Student: The site has a lone tryptophan, on a helix rich in arginine. It belongs to a DUF6455 domain-containing protein from Rubellimicrobium, and the binder is a three-helix miniprotein of 74 residues.

The target sequence is: MTLSERLDAWRERRELRREFARVTSDEIDDYGLSYGEFRALALMPTEQLARMDEMARINGLDPARLDRDRALRIAAALTCTRCREQGRCREALDGGALAPETGFCPNVETYRMLAAE

The starting binder is: NLSSEEQNELIREFIEEQFGGKSEEEKEELVKLMKRIVLESAGAEEDGEVTFEQFDEGVDIFTRFMLFLARISR

Modelled complex:
Amino acid sequence: MTLSERLDAWRERRELRREFARVTSDEIDDYGLSYGEFRALALMPTEQLARMDEMARINGLDPARLDRDRALRIAAALTCTRCREQGRCREALDGGALAPETGFCPNVETYRMLAAE
Amino acid sequence: NLSSEEQNELIREFIEEQFGGKSEEEKEELVKLMKRIVLESAGAEEDGEVTFEQFDEGVDIFTRFMLFLARISR
Repeated sequence: MTLSERLDAWRERRELRREFARVTSDEIDDYGLSYGEFRALALMPTEQLARMDEMARINGLDPARLDRDRALRIAAALTCTRCREQGRCREALDGGALAPETGFCPNVETYRMLAAE
Repeated sequence: NLSSEEQNELIREFIEEQFGGKSEEEKEELVKLMKRIVLESAGAEEDGEVTFEQFDEGVDIFTRFMLFLARISR
């Protein structure tokens, strides 16, 4: 396949304009992230974000509070991508874990502190 | 391989196509971010050439990161 043919195929990919319109101008930033950190967030499964929100709720934090400071949301998400307890997290949430049972989560202190504000 | 200038042309084209409704200032920030991701994903220097496969991987990472941002914006 020639370079020109590759470029044409690339251009024919489905348009993403509707999804990208939701990103506001103050969100267009590199956040001080390394490439590895960009990649970790880019590849983060949607299910993992949902578990992050559920862990926050269990620990008294409305997940929407993380949206007040985008950098805080990103930092918490990065911590979650580095977590070695993801299987334990899935099992605990599926089993109806309560806050005392979530101490393994590397974000739990963040969630509890924000909930106390 | 794609020269730095060829990368810039493709990146600008992508940004105009996918982010055409944004201001010129916003599009310039997106161009800079996308170029950084392409180069870093390839392990290339600032004016370095990349293969099309390396460029495409950088575009994919950039796209997925922008979708991540959209998701956490609700």

How should I read the outcomes?

Tutor: All the structures and effects here come from a structural model, so they are plausible but have not been checked by experiment. Each round is compared with the incumbent, the best design so far.

Student: What does Gln18→Phe do, in the binder's first helix?

Tutor: It is predicted to boost binding. Glutamine hydrogen-bonds to the backbone of the target's Leu16 and touches its Phe20. Phenylalanine gives up that bond but lies against the target's Trp10, Arg13, Leu16, Arg17 and Phe20, while binder Glu17 gains a salt bridge to target Arg17. The ring probably suits this patch of nonpolar groups and long arginine stems. This design becomes the incumbent.

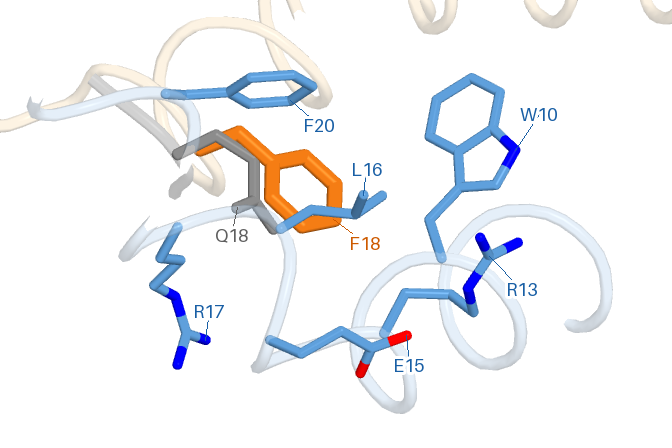
Gln18→Phe near the target's Trp10, Arg13, Leu16, Arg17 and Phe20, with the old side chain gray, the new one orange and target residues blue. In every panel, a dashed line is a polar contact in that particular model; only those that persist from model to model count as bonds in the text.

Student: And Glu17→Leu/Glu57→Gln/Phe68→Tyr?

Tutor: Predicted affinity decreases, so the incumbent stays. Leu17 reaches the target's Trp10 but cannot keep the salt bridge to its Arg17. In the third helix, position 57 only grazes the target either way, and Tyr68 keeps target Leu41 while trading Ala77 for Leu49. The lost charge pair or a hydroxyl in nonpolar surroundings could be responsible, but this round cannot separate them.

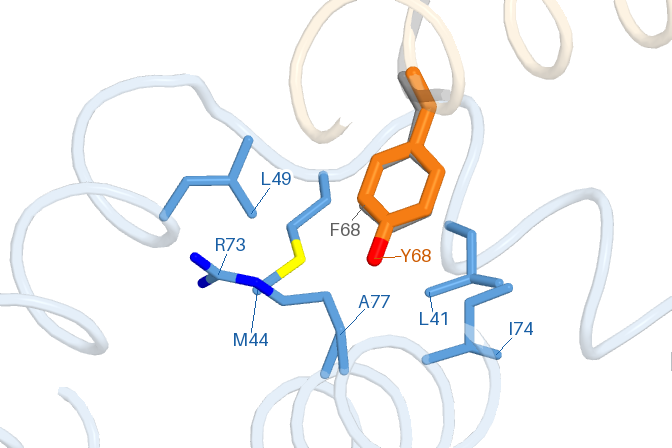
Phe68→Tyr with the target's Leu41, Met44, Leu49 and Ala77.

Student: What about Ile72→Thr, at the end of the third helix?

Tutor: Expected affinity is essentially unchanged, and the substitution is not kept. Both residues touch the target's Leu49 and Arg73 and make a backbone hydrogen bond to its Arg70. Threonine replaces packing against Arg70 with a side-chain hydrogen bond, apparently an even trade.

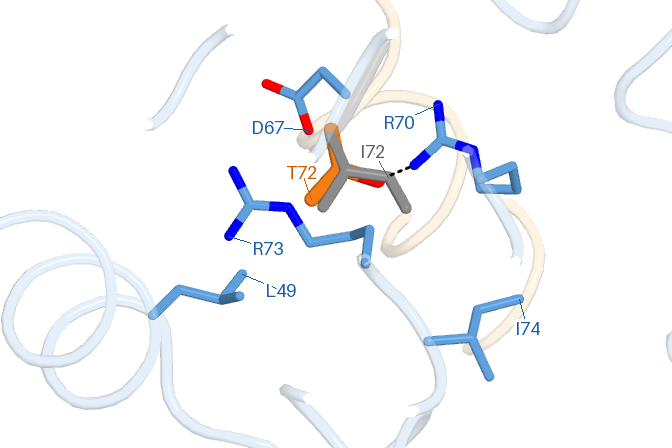
Ile72→Thr beside the target's Leu49, Arg70 and Arg73.

Student: Does Glu9→Arg, in the first helix, change anything?

Tutor: Predicted binding holds level, and Glu9 stays. Neither side chain has a lasting contact with the target, which may be why reversing the charge matters so little.

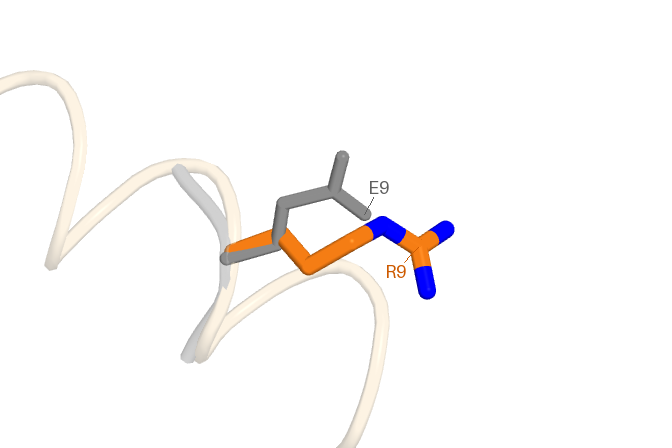
Glu9→Arg, with no target residue near enough to be drawn.

Student: How does Ser41→Trp fare in the second helix?

Tutor: It is predicted to diminish binding sharply and is dropped. Serine sits against the target's Tyr35. The much larger tryptophan finds no additional partner, and neighbouring binder Glu40 loses its hydrogen bond to the Tyr35 backbone. Crowding is a reasonable guess, though the contacts alone do not explain so large a fall.

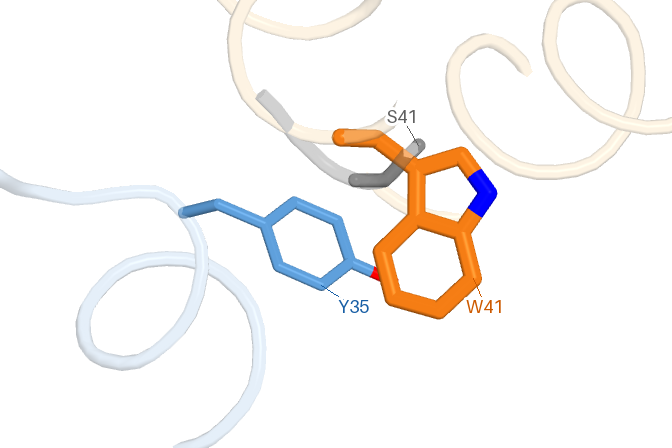
Ser41→Trp next to the target's Tyr35.

Student: And Phe14→Asn, back in the first helix?

Tutor: That is expected to reduce affinity, so Phe14 remains. Its ring rests on the target's Trp10, whereas asparagine makes no persistent contact. A short polar amide seems a poor replacement for an aromatic face against the tryptophan.

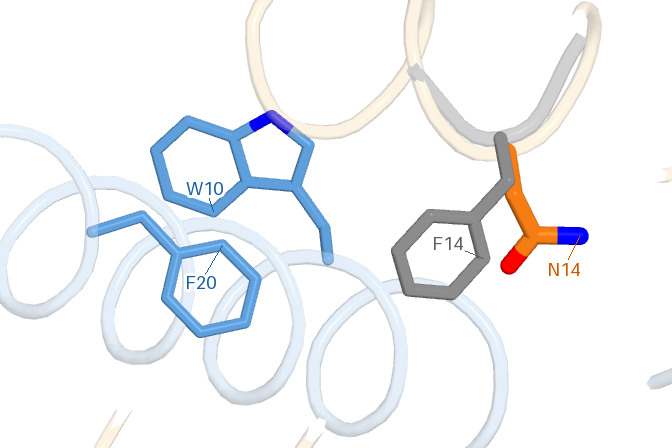
Phe14→Asn with the target's Trp10 and Phe20.

Student: What happens with Leu30→Phe, in the second helix?

Tutor: Predicted affinity stays about the same, and leucine is retained. Leu30 touches the target's Ile28, and phenylalanine extends to its Val23, Thr24 and Ser25 as well. Nearby contacts reshuffle, with binder Glu26 losing target Ile28 and binder Ile37 losing target Phe38, so gains and losses may cancel.

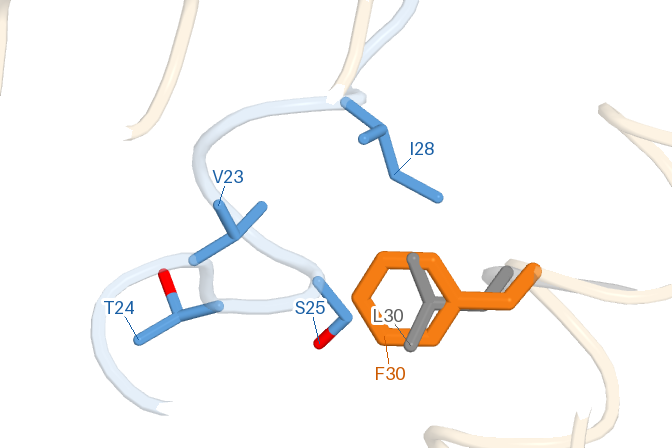
Leu30→Phe beside the target's Val23, Thr24, Ser25 and Ile28.

Student: What of Glu13→Asp/Phe68→Thr/Arg74→Val?

Tutor: Predicted affinity decreases steeply, and none is kept. The shorter Asp13 loses the salt bridge to the target's Arg11. Thr68 touches target Leu41 and hydrogen-bonds to its backbone, but no longer reaches Ala77. At the binder's tail, Val74 removes a positive charge near target Arg22, which ought to be harmless. The shortened side chains at 13 and 68 are the likelier causes, though neither is isolated.

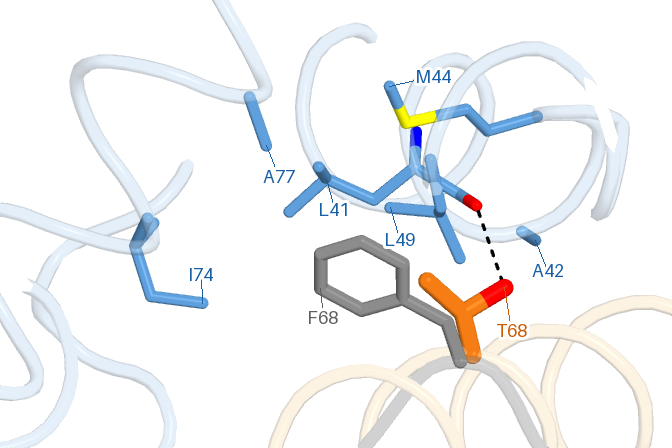
Phe68→Thr with the target's Leu41, Ala42, Leu49 and Ala77.

Student: And Phe19→Ile, in the loop after the first helix?

Tutor: This is predicted to diminish binding, and it is discarded. Phe19 meets the target's Phe20, while isoleucine has no regular partner. The salt bridge from binder Glu17 to target Arg17 also goes. Being hydrophobic is apparently insufficient here without the ring's reach or shape.

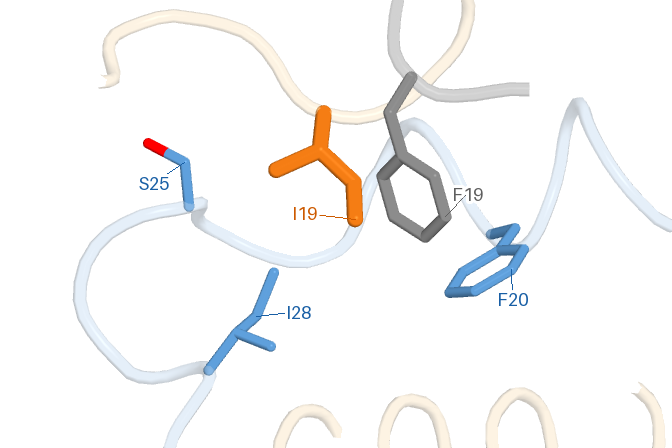
Phe19→Ile near the target's Phe20, Ser25 and Ile28.

Student: What does Phe68→Met do?

Tutor: It is expected to reduce affinity, so Phe68 stays. Methionine keeps the target's Leu41 but loses its Ala77, as tyrosine and threonine did. Because this substitution comes alone, it is the clearest sign that phenylalanine suits the spot, perhaps as a rigid nonpolar bridge between two target helices.

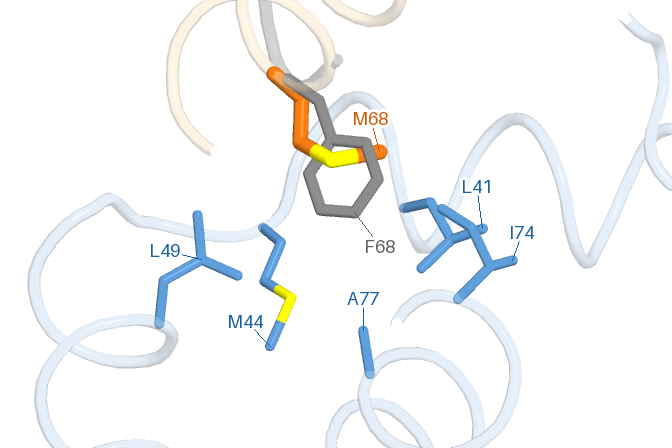
Phe68→Met with the target's Leu41, Leu49 and Ala77.

Student: How about Leu10→Tyr, in the first helix?

Tutor: There is no appreciable change in predicted affinity, and the incumbent stands. Leucine touches the target's Leu3 and Leu7, while tyrosine settles against nothing on the target. Those contacts seem to contribute little.

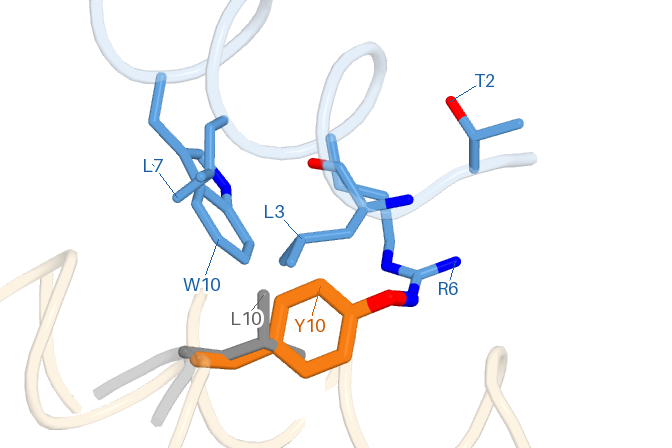
Leu10→Tyr near the target's Leu3, Arg6, Leu7 and Trp10.

Student: And Glu40→Ile, in the second helix?

Tutor: Predicted affinity decreases, so it is set aside. Isoleucine still lies against the target's Tyr35 but cannot make glutamate's hydrogen bond to that residue's backbone. Binder Arg36 also loses contact with target Phe38. That bond vanished at no predicted cost with Glu9→Arg, so it is probably not the whole explanation.

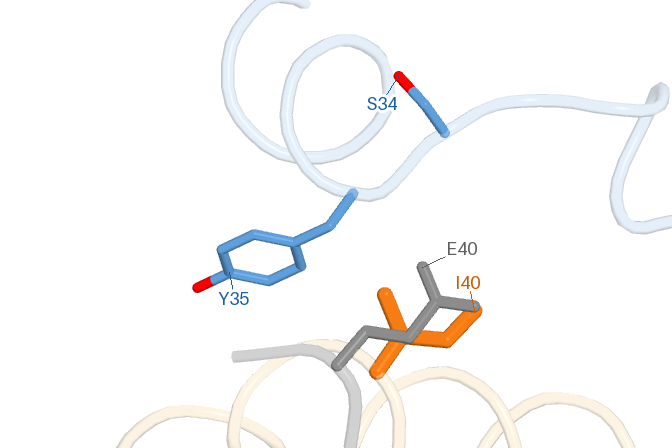
Glu40→Ile beside the target's Ser34 and Tyr35.

Student: What about Glu40→Arg?

Tutor: It too is predicted to diminish binding, and Glu40 remains. Arg40 gains a salt bridge to the target's Asp30 and a hydrogen bond to its Leu33 backbone, but loses the bond to Tyr35. Meanwhile, binder Arg36 loses its own bond to Leu33 and its contact with Phe38, suggesting that the arginines compete. Both replacements at 40 unsettle Arg36, which may be their shared cost.

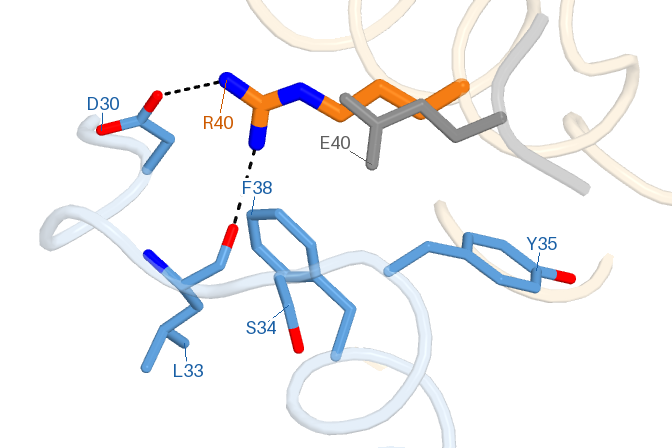
Glu40→Arg with the target's Asp30, Leu33, Tyr35 and Phe38.

Student: How does Ser4→Asp/Gly20→Pro/Ile72→Thr turn out?

Tutor: The combination is expected to enhance affinity and becomes the incumbent. Position 4, early in the first helix, stays clear of the target. Pro20 touches the target's Arg17, which glycine did not, and may stiffen the binder's loop. Thr72 again hydrogen-bonds to target Arg70. Since Thr72 was neutral alone, the gain probably involves the other substitutions, but neither can be singled out.

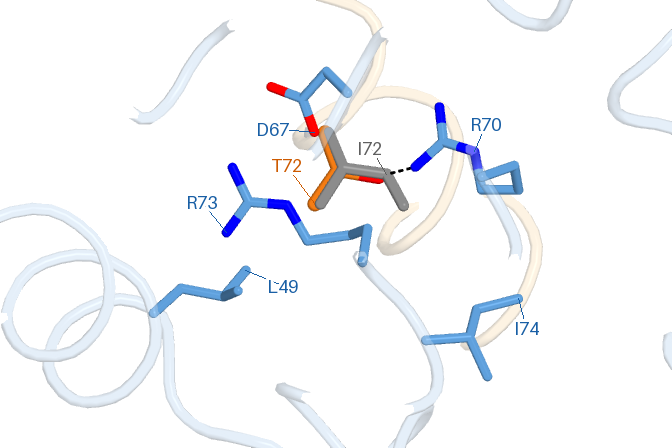
Ile72→Thr with the target's Leu49, Asp67, Arg70 and Arg73.

Student: And Glu26→Lys/Phe65→Tyr/Ala70→Leu?

Tutor: Together they are predicted to diminish binding, and all are dropped. In the second helix, Lys26 adds a hydrogen bond to the backbone of the target's Ser25. In the third, Leu70 presses on target Glu19, Arg22 and Val23, which alanine only brushed. Tyr65 bonds to the backbone of target Asp29 and keeps Phe38, but loses Tyr31, Leu33 and Leu41. Binder Phe14 and Phe18 also slip off target Trp10. The lost nonpolar packing may outweigh the new bonds, though no single substitution can be blamed.

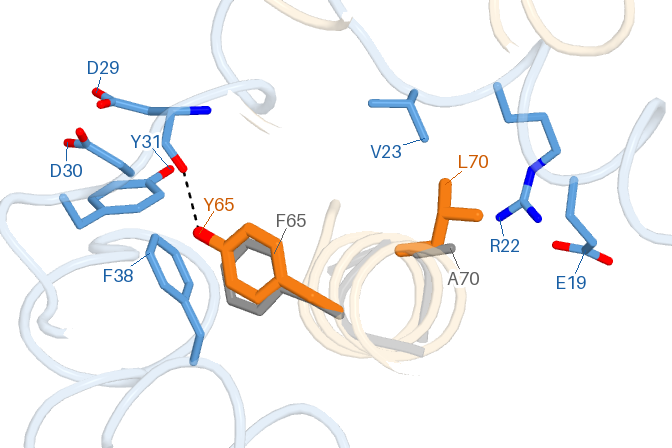
Phe65→Tyr and Ala70→Leu with the target's Glu19, Arg22, Val23, Asp29, Tyr31 and Phe38.

Student: What does Glu29→Arg do, in the second helix?

Tutor: Predicted affinity increases, making this the incumbent. Glutamate scarcely reaches the target's Ile28. Arginine lies along it and hydrogen-bonds to the backbones of target Ser25 and Ile28, and to the Ser25 side chain. Its long arm can donate to carbonyls, as glutamate cannot, and its charge plausibly suits this acidic stretch. The gain comes even though binder Pro20 loses target Arg17 and binder Glu40 loses its bond to target Tyr35.

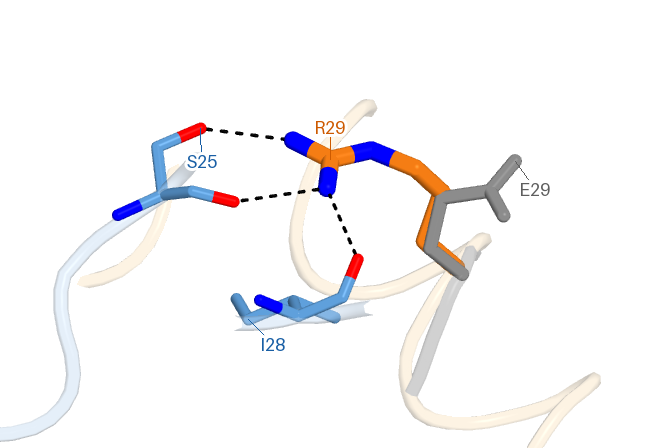
Glu29→Arg beside the target's Ser25 and Ile28.

Student: Which design is best overall?

Tutor: The one carrying Ser4→Asp/Gln18→Phe/Gly20→Pro/Glu29→Arg/Ile72→Thr. Its predicted affinity is far higher than the starting binder's, and its interface is modelled with confidence.

Its sequence is: NLSDEEQNELIREFIEEFFPGKSEEEKERLVKLMKRIVLESAGAEEDGEVTFEQFDEGVDIFTRFMLFLARTSR

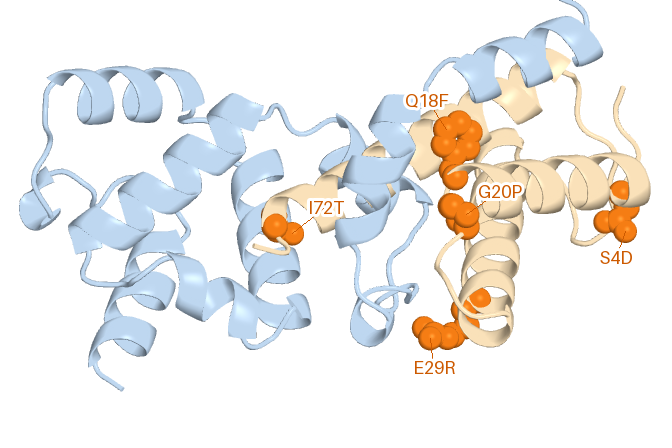
The final complex, with the target pale blue, the binder pale orange and the side chains that differ from the start as orange spheres.

Student: So what does this target want from a binder?

Tutor: The predictions favor phenylalanines at binder positions 14, 18 and 19, covering the target's Trp10, Leu16 and Phe20. They favor Phe68 across the target's Leu41, Leu49 and Ala77 and, less certainly, Phe65 among its Tyr31, Leu33, Phe38 and Leu41.

Around those rings, they favor binder Arg29 bonding to the target's Ser25 and Ile28, and binder Arg36 paired with target Asp30. Beside target Tyr35, they favor glutamate at binder position 40 and a small residue such as serine at 41. Binder Glu17, paired with target Arg17, looks worth keeping, as do Asp4 and Pro20, though these were only changed in combinations. Binder positions 9, 10, 30 and 72 tolerate the alternatives tried.

The predictions argue against giving up the aromatic rings, putting a bulky residue at 41, or placing a rival arginine next to Arg36. They also caution against adding a hydrogen bond or salt bridge when it displaces contacts the binder already has.